# Designing an antibody Fv against an Lrp/AsnC ligand binding domain

The target is an Lrp/AsnC ligand binding domain-containing protein from Dactylosporangium darangshiense.

Target sequence: MTSSPATWAGDVQAVVLVRTVDPGAARLQRLLRRVPGVSAAWYLAGDADLLLLVSCQGLPELRRLITRLRIEGGATATTTHLVLRRLDAGADQAS

Starting Fv, numbered sequentially along each chain: VH: EVQLVESGGGLVQPGGSLRLSCAASGFTVSDYYMHWVRQAPGKGLEWIGEIFPLAEYTNVHEKFKDRFTISVDKAKNSAYLQMNSLRAEDTAVYYCTRGGDDSDSPYLMAVWGQGTLVTVSS VL: DIQLTQSPSSLSASVGDRVTITCRASESLDWFTVTFLQWYQQKPGKAPKLLIYAASNLQSGVPSRFSGSGSGTDFTLTISSLQPEDFATYYCQQDDGGYTFGQGTKLEIK

Modelled complex:
């Protein structure tokens, strides 16, 4: 008996790599500002243009976000990696 | 010609239900953000919700989401606002709007219908 | 919700006057290179009409006497030479966090 990620309920975290013709386009900026669950975004040098940290209620919400990146945001490609575990390497104390 | 025509407004008693329709012509409703906005008599504008069927995305303001549902019928090229458990404060002109053609700003309320009046009173 | 407060609530002006309406947001509406502020005109008995998007971009078909400016929390709609058909109520609207409208500014032509 197997559980599949498609029935995964609750918190889903992912790293989404985004390629786009114009990473500075207003439509992508507007989408990133509006979507729930995008906690951080970086412009990258290299093959991908952006890296997104995403936290969603479940896989259906993540799929909708990916669809919106392609349709509304102008992404030409996305690569999604589900997060199994986050490692916290940083100290919380300021120097 | 791009056009939106709202219908289905009228007089309804408190606790009643009403379905508003927004018939679209000159464009395919599924390709755009569609919004519902209301305006109580002599008052300002209040956003209710949006739908973007192509992305399977719907968003209704928390104030309304337990009573109001937004949907689209692709075959009729129409958007709908289902309103349940109506109250006197829901009395307003209800507008549907379409998002802009500019892909850089698809969320704009660029095209508006004429509105349909909903009156909730006993 | 982000609150928008317009000033003044109403005003009267003569044809040919330069009119300025302001909108203040409860938090900044800027993010990177985009601004999440629109202006609408609503004439009595009619639906609103989009005038300005992203603070300063004139919507197609809107007369050039309308202009928008501002950033952060403070925004301005200007009508450079008021015409009789500009009698209306004007609303600012934000789309950074949900969608909210200012309370409106009623412009009466003397």
């Amino acid at each position: 008996m197997t559980s599949s990620p498609a029935t995964w309920a609750g918190d889903v975290q992912a790293v989404v790599l985004v390629r786009t013709v114009d990473p500075g386009a207003a439509r992508l900026q507007r989408l990133l500002r509006r979507v729930p669950g995008v906690s951080a975004a970086w412009y990258l040098a290299g093959d991908a243009d952006l890296l997104l940290l995403v936290s969603c209620q479940g896989l259906p919400e993540l799929r909708r976000l990916i669809t919106r990146l392609r349709i509304e945001g102008g992404a030409t490609a996305t690569t999604t990696h589900l997060v199994l575990r986050r490692l916290d390497a940083g100290a919380d104390q300021a120097s | 010609e791009v056009q939106l025509v709202e219908s289905g407004g009228g007089l309804v008693q408190p606790g009643g239900s009403l379905r508003l329709s927004c018939a679209a012509s000159g464009f395919t409703v599924s390709d755009y953000y569609m919004h519902w906005v209301r305006q109580a008599p002599g008052k300002g504008l209040e956003w209710i919700g949006e739908i973007f069927p192509l992305a399977e995305y719907t968003n209704v303001h928390e104030k309304f989401k337990d009573r109001f549902t937004i949907s689209v019928d692709k075959a009729k090229n129409s958007a709908y606002l289902q309103m349940n458990s109506l109250r006197a404060e829901d009395t307003a002109v209800y507008y549907c709007t379409r998002g802009g053609d500019d892909s850089d700003s698809p969320y704009l309320m660029a095209v508006w219908g004429q509105g349909t009046l909903v009156t909730v009173s006993s | 919700d982000i609150q928008l407060t317009q000033s003044p609530s109403s005003l009267s002006a003569s044809v040919g006057d330069r009119v300025t309406i302001t909108c203040r947001a409860s938090e900044s509406l800027d993010w990177f290179t985009v601004t999440f502020l629109q202006w609408y005109q609503q004439k009595p008995g009619k639906a609103p009409k989009l005038l300005i998007y992203a603070a300063s971009n004139l919507q197609s078909g809107v007369p050039s006497r309308f202009s928008g400016s501002g950033s952060g929390t403070d925004f301005t709609l200007t009508i450079s030479s008021l015409q009789p058909e500009d009698f209306a109520t004007y609303y600012c609207q934000q789309d950074d966090g949900g969608y909210t409208f200012g309370q409106g500014t009623k412009l009466e032509i003397k």

Every structure and binding outcome here is a computational prediction, not a measurement.

## CDR-L1 and CDR-H3

Q: VL T33 hydrogen-bonds to target Q29 through both backbone and side chain. What is your call on T33P: keep, cut or indifferent?

A: Cut; predicted binding worsens sharply, and no reliable pose emerges. Proline has neither a backbone NH nor a hydroxyl, so it probably cannot hold Q29.

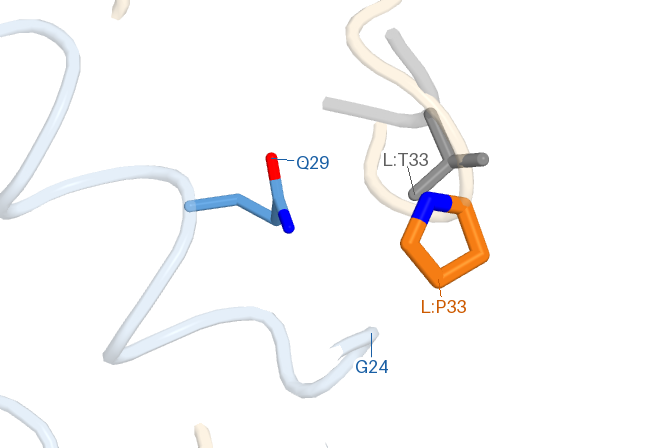
VL T33P beside target G24 and Q29, with the old side chain gray, the new one orange and the target's residues blue. These views use one predicted model apiece and draw its polar contacts as dashes; only those that persist from model to model count as bonds in the text.

Q: VH S103 grazes target R27, VH P106 makes no steady contact, and VH Y107 lies against target R30 and R34 and hydrogen-bonds to E72. Would combining S103D, P106V and Y107S weaken or strengthen binding?

A: Strengthen it, the prediction says, and this candidate becomes the incumbent. VH D103 forms a salt bridge with R27 and hydrogen-bonds to the backbone of target A26, while VH V106 rests against R27. VH S107 only brushes R30, which now meets VH L108 and VL D95. The new charge pairs plausibly help, though no mutation can take sole credit.

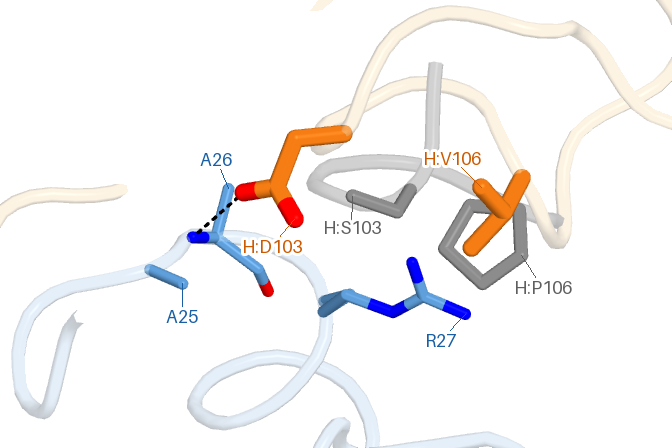
VH S103D and P106V near target A25, A26 and R27, with the old binder laid onto the new pose.

Q: VH L54 touches target I71, VH D103 pairs with target R27, and VL W31 covers target Q29, L32 and R33. True or false: VH L54E and D103S with VL W31F would favor binding.

A: False; they are predicted to disfavor it strongly. The serine loses the salt bridge, the smaller ring misses L32, and the glutamate sets a charge against hydrophobic I71. Any of these could contribute.

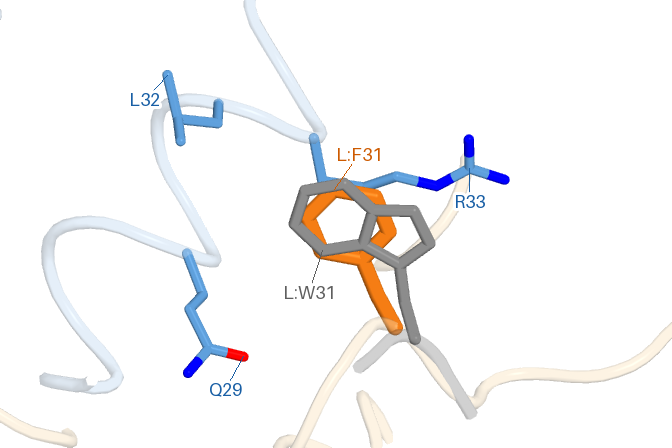
VL W31F with target Q29, L32 and R33.

## Around target R30 and I71

Q: VL F32 skims target Q29, while VL Q38 and A54 skim target R30. What consequence do F32Q, Q38F and A54D have?

A: Predicted binding becomes much weaker. VL D54 gains a salt bridge with R30, and the other new side chains remain marginal. However, VH D103 and D104 lose contacts with target A26, and VH A55 leaves target I71. A new charge pair may not repay disturbances elsewhere.

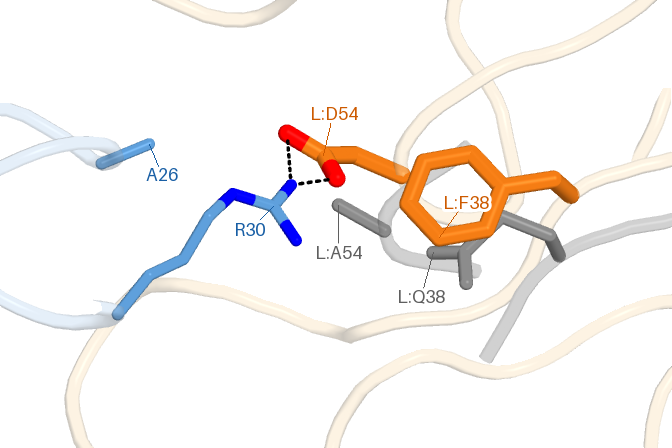
VL A54D and Q38F near target A26 and R30.

Q: VH Y33 hydrogen-bonds to target R68 and E72, VH A55 sits against target I71 and E72, and VL D96 pairs with target R33. Is binding lower or higher after VH Y33F and A55D with VL D96S?

A: Far lower, as modelled. Phenylalanine lacks the hydroxyl for those hydrogen bonds, VH D55 brings negative charge close to E72, and VL S96 trades the salt bridge for hydrogen bonds. All are plausible costs.

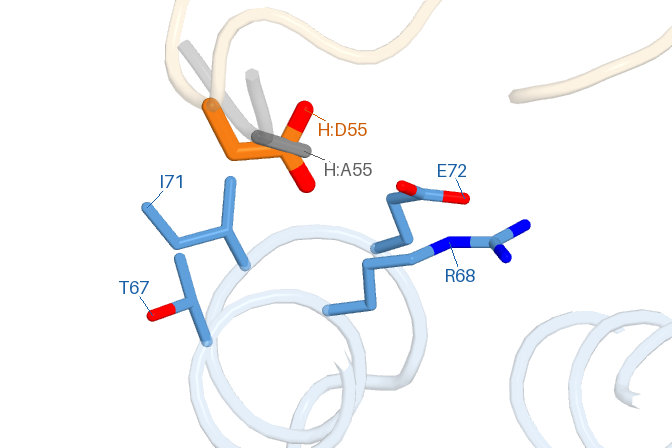
VH A55D among target T67, R68, I71 and E72.

Q: VH A55 contacts target I71 and E72, VH L108 leans on target R30, and VL Y99 hydrogen-bonds to target R34. Would VH A55G and L108R with VL Y99F bind better or worse than the incumbent?

A: Much worse in the prediction, with no trustworthy pose. The mutations remove a methyl group and a hydroxyl that served the interface, and may set arginine against arginine.

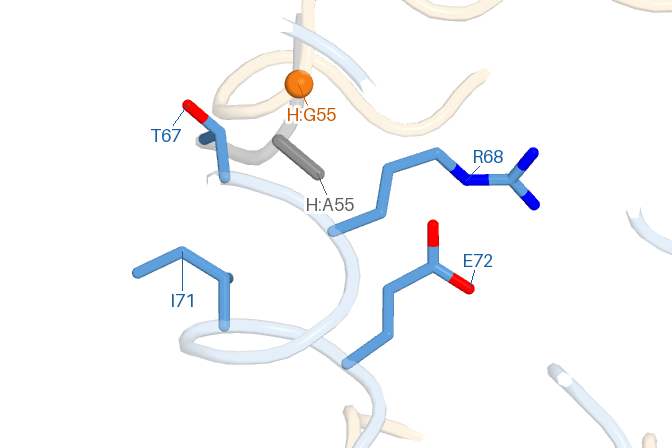
VH A55G, overlaid on the earlier pose, with target T67, R68, I71 and E72.

Q: VH A55 still abuts target I71 and E72, and VL F36 lies against target R30 and R33. Would you keep VH A55Y with VL F36T, cut them, or shrug?

A: Cut them; predicted binding falls steeply, and the Fv cannot be placed with confidence. Tyrosine may crowd the alanine's site, while threonine offers the arginines no aromatic face.

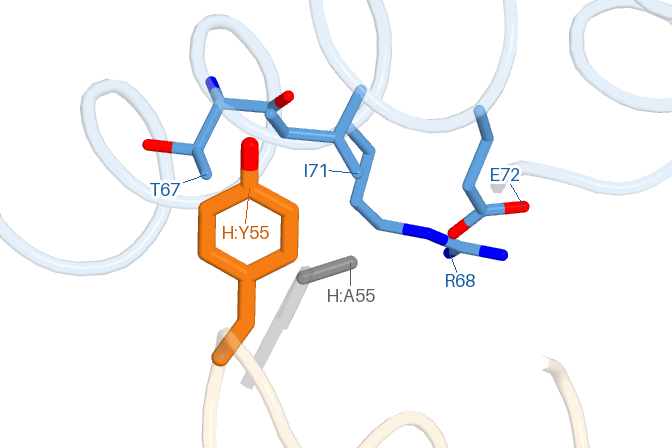
VH A55Y, overlaid on the earlier pose, with target T67, R68, I71 and E72.

## CDR-H3 and the aromatic contacts

Q: VH D103 engages target A26 and R27, while VH D104 touches A26 and bonds to target R30 through its backbone. Would D103G with D104P bind more weakly or more strongly than the incumbent?

A: More weakly, by prediction. Glycine hardly reaches R27, and proline keeps the A26 contact but loses the backbone bond. VH E50 also loses its salt bridge with target R34. Removing acids from this arginine-rich surface probably outweighs the contacts gained elsewhere.

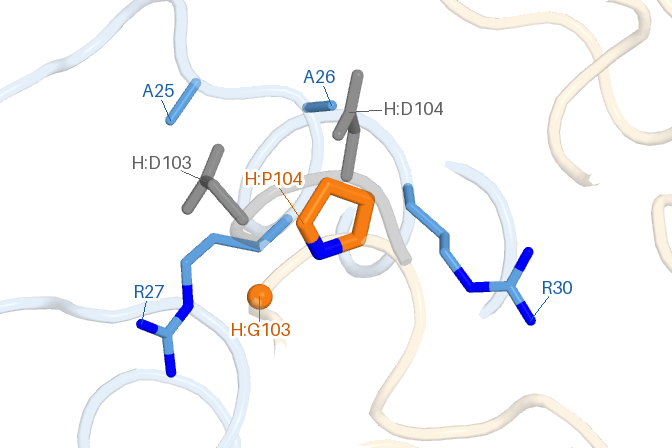
VH D103G and D104P with target A25, A26, R27 and R30.

Q: VH F52 rests on target I71 and E72, VL F32 grazes target Q29, and VL F36 meets target R30 and R33. True or false: VH F52Y with VL F32Y and F36Y would favor binding.

A: False; the predicted loss is large, and no dependable pose is found. Each mutation adds only a hydroxyl, so perhaps one site lacks room or a bonding partner for it.

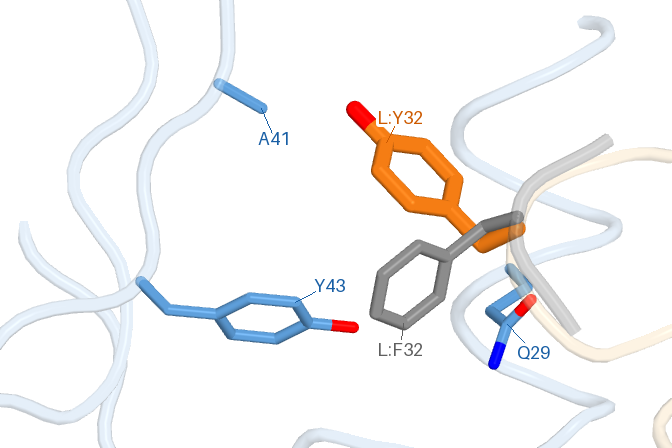
VL F32Y, overlaid on the earlier pose, near target Q29, A41 and Y43.

Q: VH L108 and VL F36 both contact target R30, and the latter also touches target R33. What do L108W and F36W do to binding?

A: It is predicted to become far weaker, with no convincing pose. Tryptophan often stacks well on arginine, but two such rings may overfill this space.

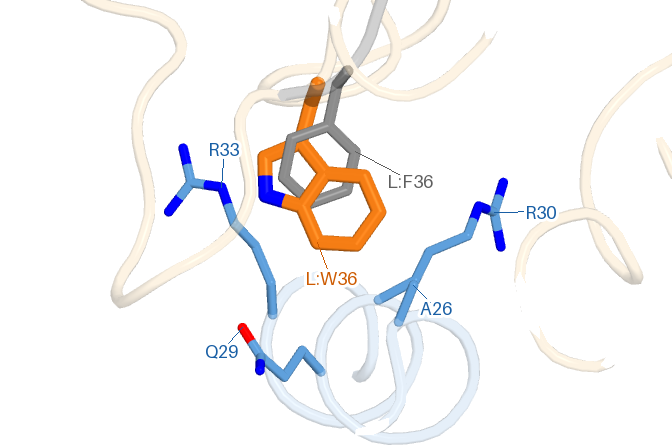
VL F36W with target A26, Q29, R30 and R33.

## CDR-L3 and CDR-H3

Q: VL D96 forms a salt bridge with target R33, and VL G97 has no lasting contact. Is binding lower or higher after D96E and G97R?

A: Higher, as computed, and this candidate becomes the incumbent. VL E96 keeps the salt bridge and also lies along R33, perhaps thanks to its longer side chain. VL R97 makes no steady contact, so its role is unexplained.

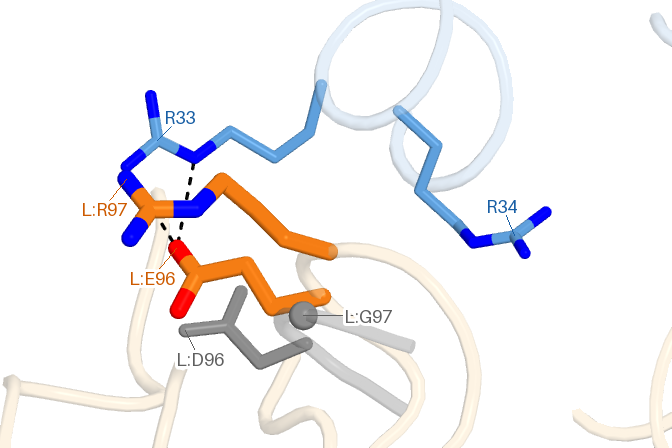
VL D96E and G97R near target R33 and R34.

Q: VH S107 lightly touches target R30 and E72. Would S107I bind better or worse than the incumbent?

A: Far worse is the prediction, and no credible pose results. The original tyrosine was accommodated, so size alone is an unlikely cause. A branched, nonpolar side chain probably suits these charged neighbors less than one bearing a hydroxyl.

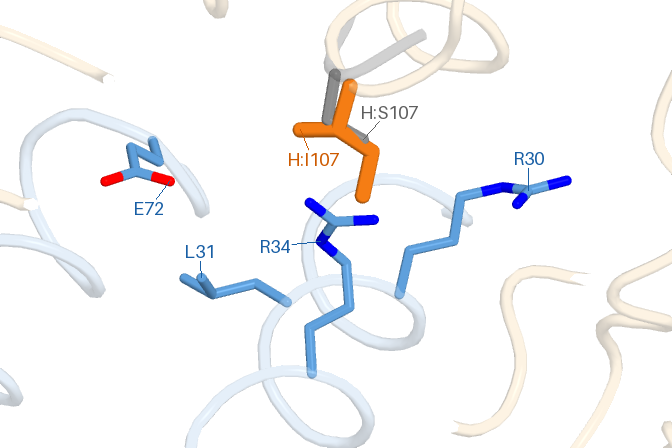
VH S107I with target R30, L31, R34 and E72.

Q: VL D95 forms a salt bridge with target R30 and a backbone hydrogen bond to target R34. Is D95Y a keep, a cut or a toss-up?

A: A cut; modelled binding drops sharply. Tyrosine touches and hydrogen-bonds to both arginines, but the salt bridge is gone, and VH D103 loses contacts with target A25 and A26. Charge seems to matter more here than contact area.

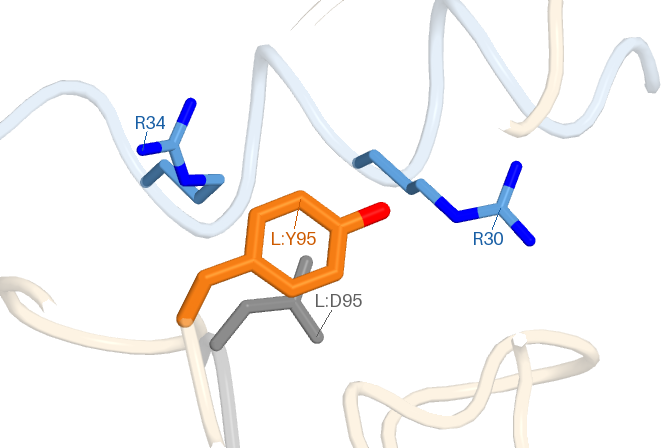
VL D95Y with target R30 and R34.

Q: VH L108 presses against target R30. Would L108V bind more weakly or more strongly than the incumbent?

A: More strongly, by prediction, making it the new incumbent. Valine scarcely reaches R30, but VH S107 now hydrogen-bonds to that arginine and VH E56 meets target T67. Although VH D104 loses its contacts, the smaller side chain may let the loop settle better.

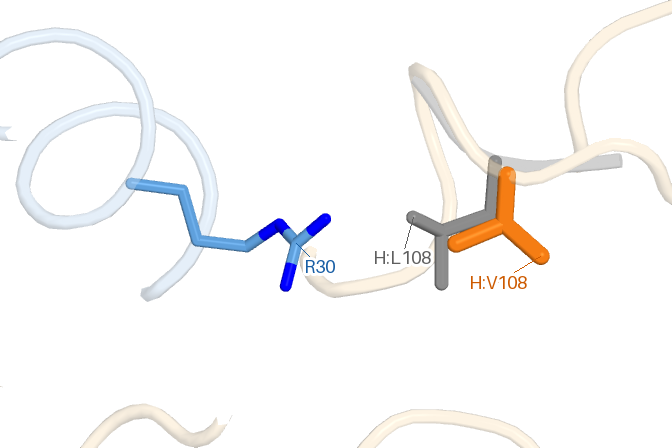
VH L108V beside target R30.

Q: VL D95 still holds target R30 by charge and target R34 by its backbone. True or false: D95W would favor binding.

A: False; it is predicted to disfavor binding heavily, leaving the pose uncertain. Like tyrosine, tryptophan replaces a compact acid with an uncharged ring, again suggesting that R30 needs its counter-charge.

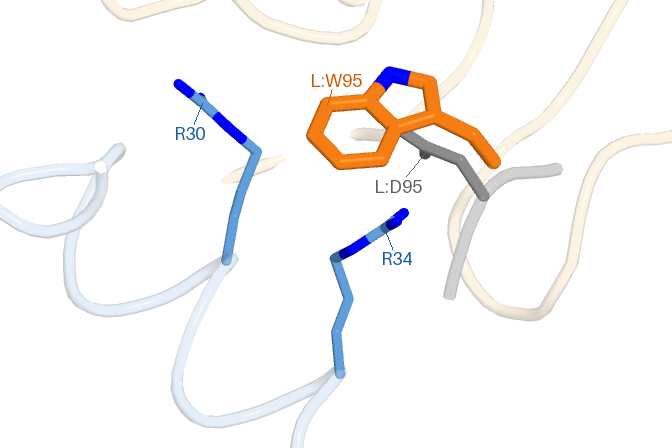
VL D95W with target R30 and R34.

## The target's helical face from A26 to R34

Q: VH D103 pairs with target R27, VL W31 covers target Q29, L32 and R33, and VL E96 pairs with R33. What follows from VH D103S with VL W31F and E96V?

A: Predicted binding becomes much weaker. Phenylalanine keeps the tryptophan's partners this time, and backbone hydrogen bonds tie the serine to R27 and the valine to R33. Both salt bridges disappear, however, which is the likeliest cost.

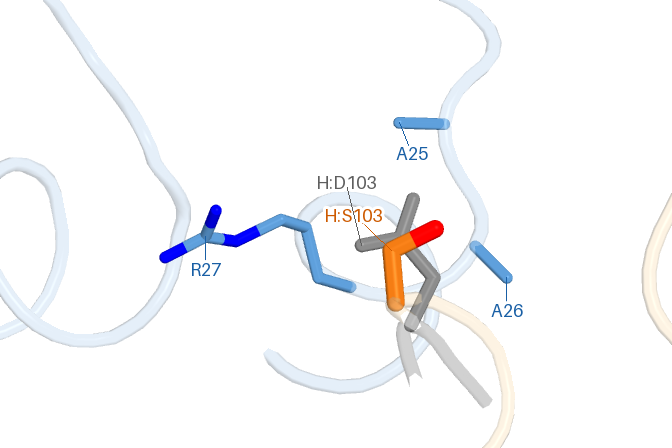
VH D103S with target A25, A26 and R27.

Q: VL V34 nestles against target A26, Q29 and R30, and the backbone of VL T35 bonds to R30. Is binding lower or higher after V34Q and T35D?

A: Much lower, as modelled. The old contacts survive and the glutamine adds a hydrogen bond to Q29, but the aspartate forms no salt bridge. The VL T33 backbone lets go of Q29, and VH S107 lets go of R30. These shifts may contribute, though the contacts do not fully explain so large a drop.

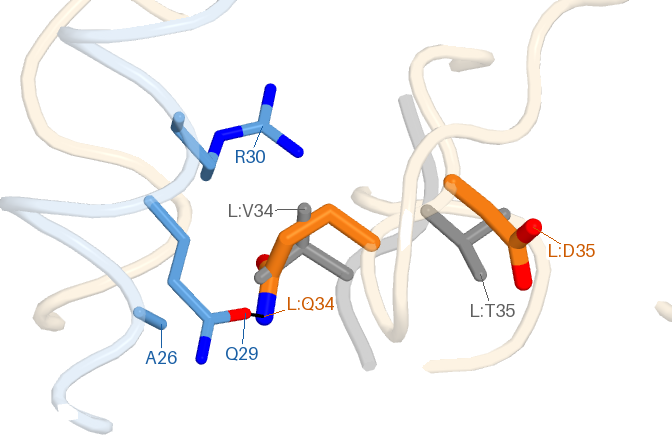
VL V34Q and T35D with target A26, Q29 and R30.

Q: VH D103 pairs with target R27, VH S107 hydrogen-bonds to target R30 and R34, and the VL T35 backbone bonds to R30. Would VH D103Y and S107K with VL T35N bind better or worse than the incumbent?

A: Far worse, according to the prediction, with no reliable pose. Removing an acid and adding a lysine among arginines probably spoils the charge match.

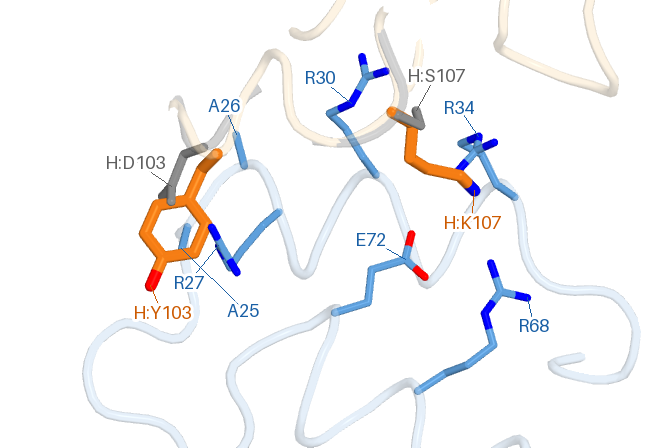
VH D103Y and S107K, overlaid on the earlier pose, near target R27, R30, R34 and E72.

## The whole interface

The best design carries VH S103D, P106V, Y107S and L108V with VL D96E and G97R. It is predicted to bind far better than the starting Fv, through a confidently modelled interface.

Final sequence: VH: EVQLVESGGGLVQPGGSLRLSCAASGFTVSDYYMHWVRQAPGKGLEWIGEIFPLAEYTNVHEKFKDRFTISVDKAKNSAYLQMNSLRAEDTAVYYCTRGGDDDDSVSVMAVWGQGTLVTVSS VL: DIQLTQSPSSLSASVGDRVTITCRASESLDWFTVTFLQWYQQKPGKAPKLLIYAASNLQSGVPSRFSGSGSGTDFTLTISSLQPEDFATYYCQQDERGYTFGQGTKLEIK

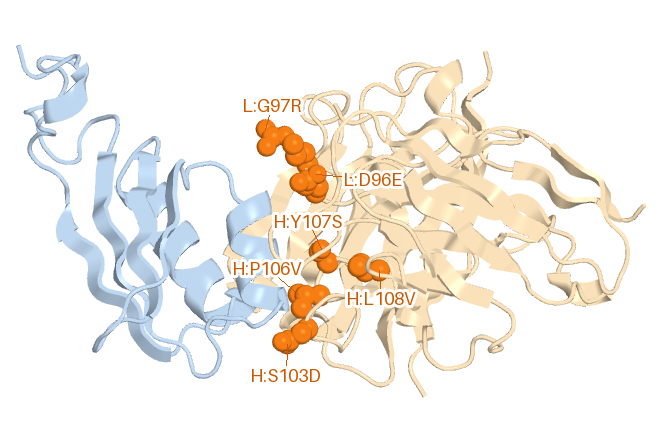
The final complex, with the target pale blue, the binder pale orange and side chains that differ from the start as orange spheres.

The predictions favor acids facing the target's arginines: VH D103 at R27, VL D95 at R30 and VL E96 at R33. The evidence is cleanest for VL D95, which was mutated alone. Around target R30 and R34, they favor a hydroxyl at VH 107 and the compact valine at VH 108.

The favored design also keeps VL T33 bonded to target Q29, with VL W31, V34 and F36 covering the neighboring helical surface and VL Y99 bonded to target R34. On the other helical patch, VH F52, L54 and A55 cover target I71, VH Y33 bonds to target R68 and E72, and VH E56 pairs with target R63. Most of these residues were changed only in combination, and VH E56 not at all, so their individual importance is uncertain.

The predictions argue against proline at VL 33, isoleucine at VH 107 and large aromatics at VL 95. Less directly, they discourage added bulk or positive charge near target R30, an acid beside target E72, and new contacts made at the expense of established ones.